An arginine sits on a helix of this PqqD family protein from Nocardioides, with an isoleucine beside it and an aspartate one turn along. That mix of charged and greasy surface is the site for an antibody Fv. All structures and binding outcomes here come from computation, not measurement.

The target sequence: MRCSDGGVTVSLIERASDVAWVDDQTRVVVLRLGHLADLPLVLEGSAAAIWRLLEVGTSQLTLVRIIADMFNLSSSEVEGDVNRFLDSAEQAGVISRMQSE

The starting antibody: VH: EVQLQESGPSLVKPSQTLSLTCSVTGDPVTSDQNSWIRKFPGNKLEYMGYISKSGSTNYHPSLKSRISITRDTSKNQYYLQLNSVTTEDTATYYCARNNLSYWGQGTSVTVSS VL: DIVLTQSPATLSVTPGDSVSLSCRASQSIDEFLHWYQQKSHESPRLLIKYAFLRMSGIPSRFSGSGSGTDFTLSINSVETEDFGMYFCQQDSTDHQTFGGGTKLEIK

This is the structural model for those sequences.
């Protein structure tokens, strides 16, 4: 059991360990293994872009910076959309948040 | 497609003001953050400062008293002005933009009496 | 200022070797560490952003990793065109800084 009484932790976002996906250049289709009754999740546009960036586990802050760069916008201008996608993907069980160390 | 070109004097005397121009083609100068970087003899790079899309500036603390970065949207250029130069300011000066994705060729400036 | 320490200062290799270049930050910069290549008489070229993101047109033999304070640029099977200077740079704050560089040279 990890002691958490003094640390500031960085939450890493990564693809869930129990998913499979196919990337056909126009979209990403994601399926949770072990939840075979669920429909596949279809990611297009910026959602597919974020999924591809999660090949390497990274923070929400870094994702926001990268998406802001892609659209030549400030972090504050894109943060809401990035957060909405991440919340939806977490609710669907296709990403997870991990504490660093 | 986006291109940056530095221009200005190659020799400046101590105590004078160094003035450099960066000409931008392919994008409006206001569409991105624009920076000045210099490389000293011995391969040491220093980030000098930037002018943002909105026109706000930010400067390296050690230069803040003598640096000015400005732009002219009608000429699609931005500028470096460095006052009271010394031989320590001898360097190759680069303009750069888009989070340092695009760089000019650099212009060599020697400060010598 | 956040100090970036690159090591080694010089790395002598034969084409075909695989190498790793180190950049260490004096404090955590998350993943806001970027890698540049500068060949003789050329301007710096951005290779990797955000520790891991390879820029368009950069060969797949270049890769980056790390987070926090310790970062690595790896070149798998060095080619003759890869010799030159490599710099890391951070922009975790408005006071951006560069490392001192690593020279990659032919043995």

Numbering runs sequentially along each chain rather than by an antibody scheme. Antibody residues always carry VH or VL; those without a prefix, like that arginine, Arg65, belong to the target.

What happens with VH Ser31→Val/VL Leu53→Ser? In the starting design, the serine makes a backbone hydrogen bond to Asn72, while the leucine, in CDR-L2, rests against Ile66. The pair is predicted to destabilize the complex severely and is dropped. No reliable binding pose emerges. Losing a hydrophobic contact may contribute, but the two changes cannot be separated.

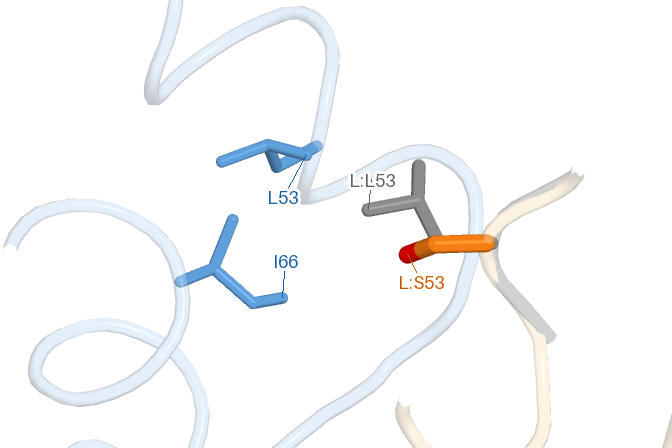
VL Leu53→Ser laid onto the earlier pose near target Leu53 and Ile66, with the old side chain gray, the new one orange and target residues blue. Here and below, any dashes link polar atoms that lie close in one sampled model; the text counts only contacts that most of the models share.

How does VL Phe52→Leu fare? This CDR-L2 ring lies against Val56 and Thr58. Strong destabilization is predicted, so the starting design stays. The leucine meets target Leu53 as the antibody shifts. Some new packing forms, but VL Glu31 loses its hydrogen bond to Thr62 and VL Lys49 its salt bridge with Asp69. In this setting, the losses seem to outweigh the gains.

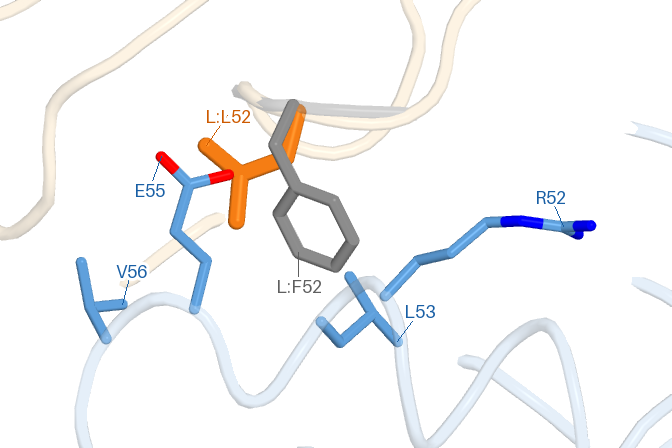
VL Phe52→Leu near target Arg52, Leu53, Glu55 and Val56, with the old binder laid onto the new pose.

What about VH Ser31→Asp/VL Glu31→Pro? The serine bonds to Asn72, and the CDR-L1 glutamate touches and hydrogen-bonds to Thr62. This mutant is predicted to destabilize the complex and is set aside. Proline contacts Thr62 and Ile66 in a shifted pose, but the aspartate finds no lasting partner. Hydrogen bonds from VH Lys53 to Asn72 and VH Asn99 to Asp69 also disappear, which may account for the cost.

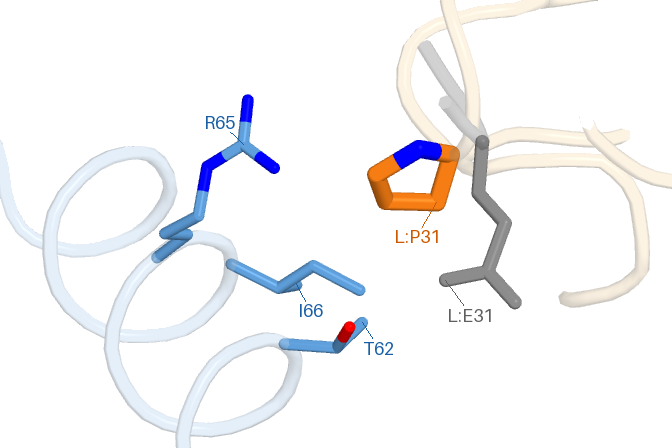
VL Glu31→Pro near Thr62, Arg65 and Ile66, with the old binder laid onto the new pose.

Does VH Asp32→Leu make a difference? The aspartate, in CDR-H1, only grazes Asn72. Predicted stability stays about the same, and the change is not kept. Leucine makes equally little contact, suggesting that removing the charge achieves little by itself.

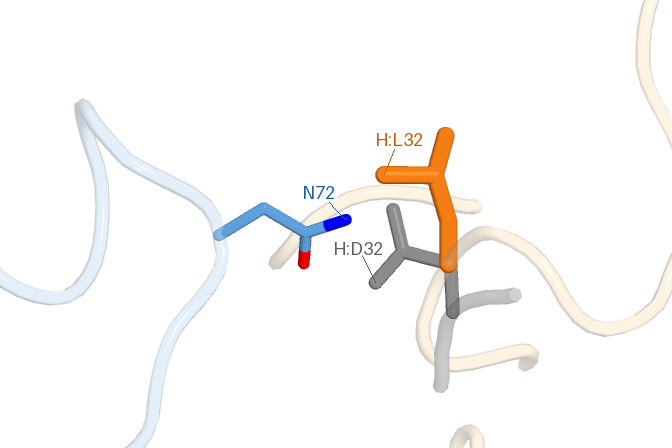
VH Asp32→Leu beside Asn72.

What does VL Phe32→Ala do? This CDR-L1 ring covers Leu61, Thr62 and Arg65. The change is predicted to destabilize the complex greatly, leaving the starting design in place. The mutant has no dependable pose, probably because a methyl group cannot fill the space of a broad ring.

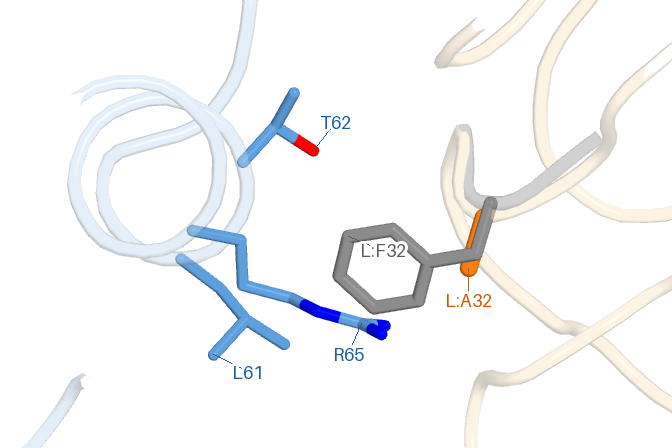
VL Phe32→Ala beside Leu61, Thr62 and Arg65.

And VH Asp32→Tyr? Again, the residue being replaced hardly reaches Asn72. Tyrosine is predicted to stabilize the complex, and this mutant becomes the best design so far. The new side chain settles against Asn72. Its long, flat ring plausibly offers the asparagine a surface that neither aspartate nor leucine can.

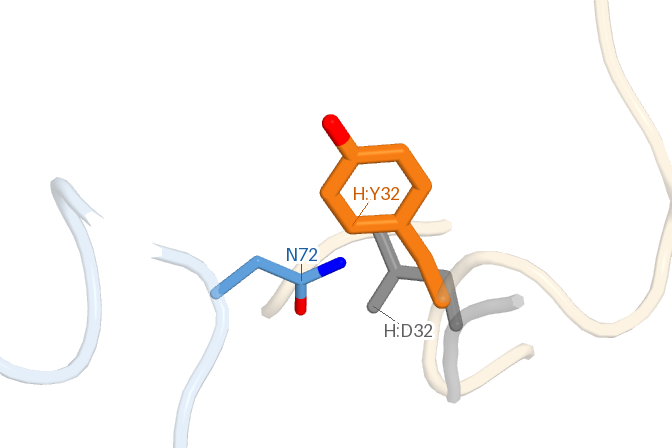
VH Asp32→Tyr beside Asn72.

With that tyrosine in place, what comes of VH Asn98→His? The CDR-H3 asparagine has no consistent contact with the target. The prediction is essentially unchanged stability, so asparagine stays. Histidine does hydrogen-bond to the backbone of Asp69, but that bond may only repay the cost of stripping water from both partners.

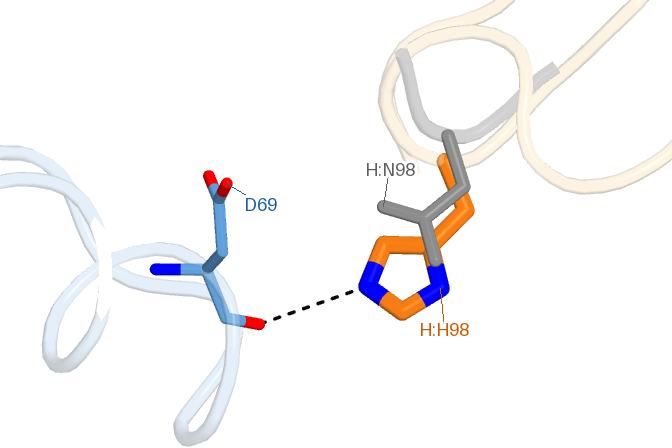
VH Asn98→His beside Asp69.

How does the complex respond to VL Asp30→Tyr/VL Phe32→Asp? The original aspartate brushes Leu61, and the phenylalanine now lies on Leu61 and Arg65. Together the changes are predicted to destabilize it, and neither is kept. The pose moves, the tyrosine meets Arg2, and the new aspartate forms salt bridges with Arg2 and Arg65, while VL Glu31 loses a hydrogen bond to Thr58. Charge pairing may be a poor substitute for the ring, though either change could be responsible.

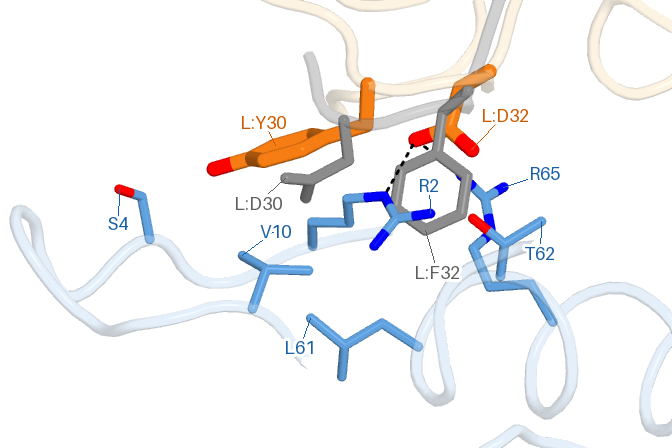
VL Asp30→Tyr/VL Phe32→Asp with target residues including Arg2, Leu61, Thr62 and Arg65.

What is the effect of VL Ser92→Asp? This CDR-L3 serine has no regular partner on the target. A large destabilization is predicted, and the serine is retained. Aspartate forms a salt bridge with Arg65, but the antibody shifts, parting VL Tyr50 from Arg65, VL Phe32 from Leu61 and VL Glu31 from Thr58. The new bridge seems to cost more than it supplies.

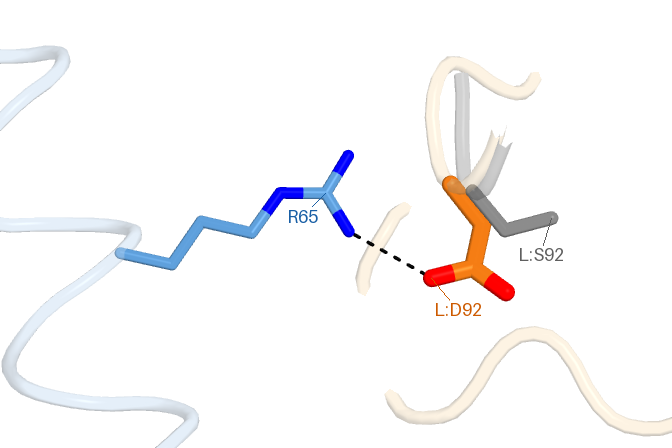
VL Ser92→Asp near Arg65, with the old binder laid onto the new pose.

Where does VH Asn99→Lys/VL Phe32→Asp lead? The CDR-H3 asparagine hydrogen-bonds to Asp69, and the ring contacts Leu61 and Arg65. The mutant is predicted to destabilize the complex and goes no further. Lysine scarcely meets Asp69 despite its opposite charge. The aspartate pairs with Arg65 in a shifted pose, but VL Asp91 loses its own bridge to that arginine, so the design apparently gives up a ring just to exchange salt bridges. Each change's share is unknown.

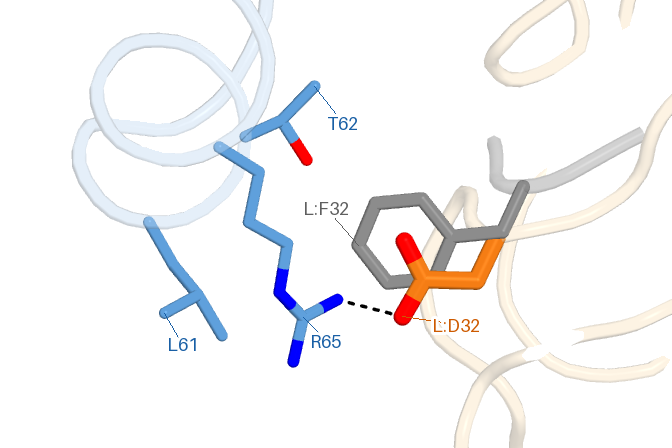
VL Phe32→Asp beside Leu61, Thr62 and Arg65.

What follows from VL Tyr50→Val? This CDR-L2 tyrosine spans Arg65, Ile66 and Asp69 and hydrogen-bonds to the last. Valine is predicted to destabilize the complex sharply and is rejected. The antibody can no longer be placed with confidence, likely because a short, branched side chain supplies neither the reach nor the hydroxyl.

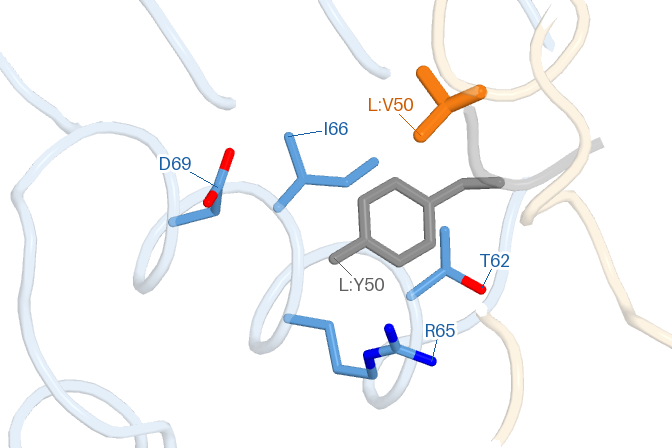
VL Tyr50→Val beside Thr62, Arg65, Ile66 and Asp69.

How about VH Lys53→Gly? The lysine, in CDR-H2, leans on Asn72 and hydrogen-bonds to its backbone. The predicted complex is far less stable, so lysine stays. Glycine makes no lasting contact, and elsewhere VL Glu31 loses its bond to Thr58 and VL Tyr50 its packing against Asp69. Removing the side chain appears to loosen the wider interface.

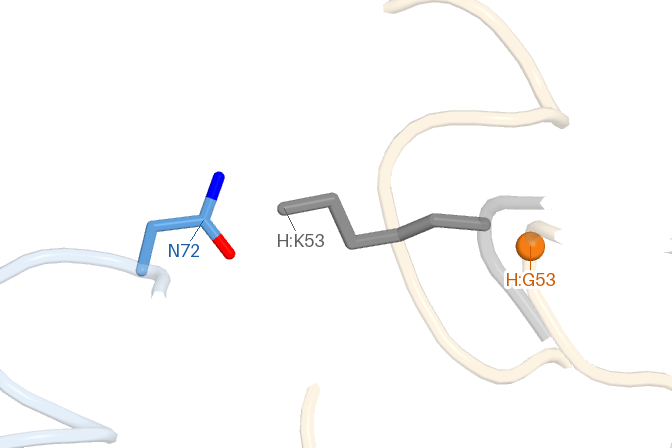
VH Lys53→Gly beside Asn72.

What happens with VL Asp91→Ser? The CDR-L3 aspartate holds a salt bridge with Arg65. The change is predicted to leave stability much as it was and is not adopted. Serine has no steady partner, and three VH contacts with Asn72 are lost as the pose moves. However, VL Glu31 takes over the bridge to Arg65 and touches Ile66, while VL Asp30 also meets the arginine, which may compensate.

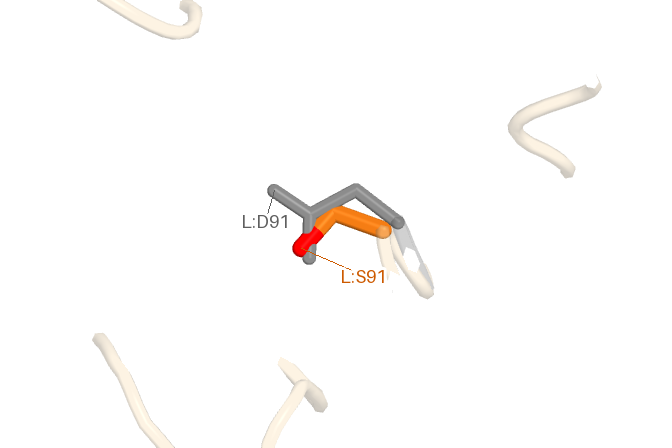
VL Asp91→Ser, with the old binder laid onto the new pose and no target residue close enough to draw.

How does VH Lys53→Ser compare with the best design so far? It replaces the lysine that touches Asn72 and bonds to its backbone. Destabilization is predicted, though less than with glycine, and the mutant is discarded. Serine can form hydrogen bonds but keeps no contact here, presumably because it is too short.

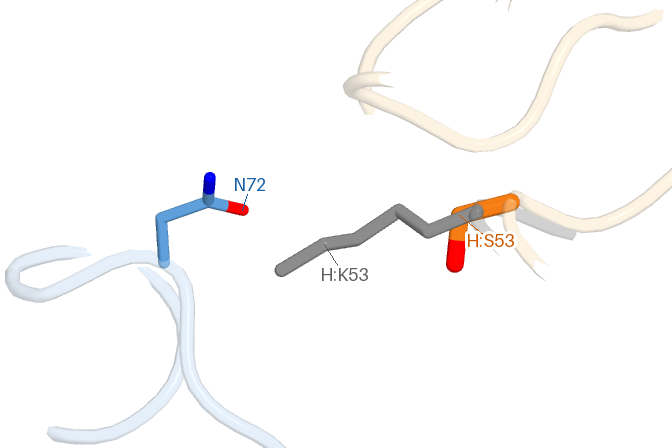
VH Lys53→Ser beside Asn72.

Does VL Met55→Ala make a difference? This CDR-L2 methionine has no persistent contact with the target. The change is predicted to stabilize the complex and joins VH Tyr32 in the best design so far. Alanine makes no steady contact either, but nearby VL Leu53 now meets target Leu53. The smaller residue may help indirectly by letting the loop settle.

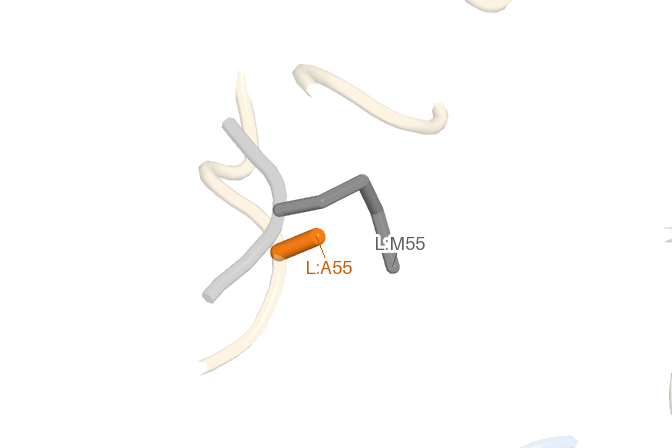
VL Met55→Ala, with no target residue close enough to draw.

What does VH Lys53→Ser do in this new background? The lysine still rests on Asn72 and bonds to its backbone. Once more, serine is predicted to destabilize the complex and is not kept. Both contacts vanish, supporting the idea that this position needs reach.

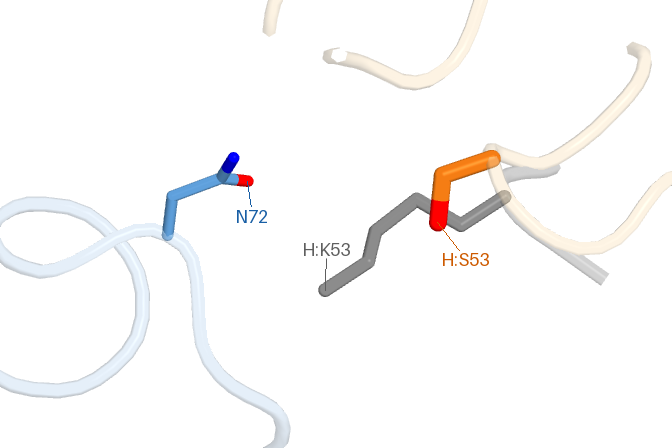
VH Lys53→Ser next to Asn72.

What comes of VL Glu31→Leu/VL Phe52→Leu? The glutamate hydrogen-bonds to Thr58 and Thr62, and the phenylalanine lies against Val56, Thr58 and Ile66. The pair is predicted to stabilize the complex, and both changes are kept. In a shifted pose, VL Leu31 covers Val56 and Ile66, VL Leu52 meets target Leu53 and Glu55, and VL Asp30 gains a hydrogen bond to Thr62, though a few older contacts go. VL Phe52→Leu alone was strongly unfavorable in the starting design, so VL Leu31 may be filling the hydrophobic patch the ring vacates. It was never tried alone, however, and the background has also changed.

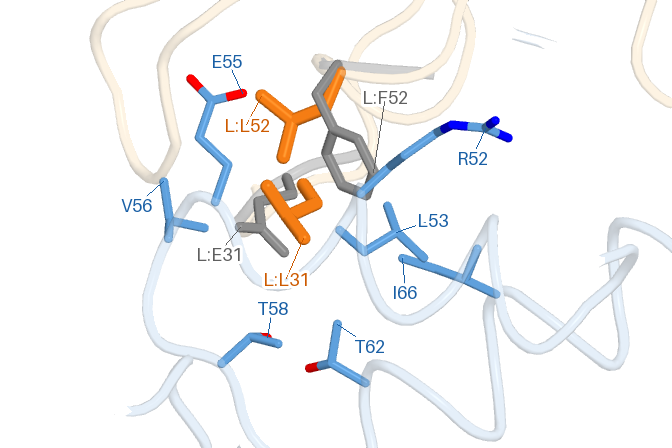
VL Glu31→Leu/VL Phe52→Leu near target Leu53, Glu55, Val56, Thr58, Thr62 and Ile66, with the old binder laid onto the new pose.

The best design overall carries VH Asp32→Tyr/VL Glu31→Leu/VL Phe52→Leu/VL Met55→Ala. Its interface is confidently modelled, and its complex is predicted to be far more stable than the starting one.

The final sequence: VH: EVQLQESGPSLVKPSQTLSLTCSVTGDPVTSYQNSWIRKFPGNKLEYMGYISKSGSTNYHPSLKSRISITRDTSKNQYYLQLNSVTTEDTATYYCARNNLSYWGQGTSVTVSS VL: DIVLTQSPATLSVTPGDSVSLSCRASQSIDLFLHWYQQKSHESPRLLIKYALLRASGIPSRFSGSGSGTDFTLSINSVETEDFGMYFCQQDSTDHQTFGGGTKLEIK

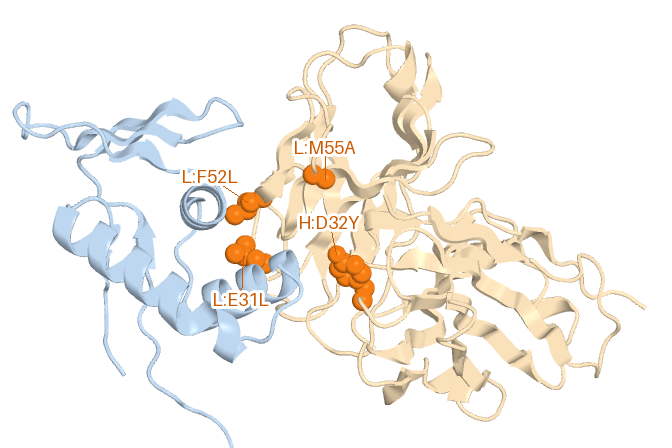
The whole final complex, with the target pale blue, the binder pale orange and side chains that differ from the start as orange spheres.

For this target, the predictions favor aromatic rings against the helix bearing Arg65 and Ile66. In the final model, VL Phe32 covers Thr62, Arg65 and Ile66, while VL Tyr50 lies on Ile66 and Met70. Beside them, the predictions favor VL Leu31 and VL Leu52 as a pair, extending hydrophobic contact over Val56 and target Leu53, with VL Leu53 alongside and the small VL Ala55 nearby. At Asn72 they favor side chains with reach: the ring of VH Tyr32 and the long hydrogen-bond donor VH Lys53.

The predictions argue against shrinking the two central rings, shortening VH Lys53 or making VL Phe52→Leu on its own. They also discourage adding aspartates around Arg65: every mutant whose new aspartate bridges that arginine shifts the pose and is predicted to destabilize the complex.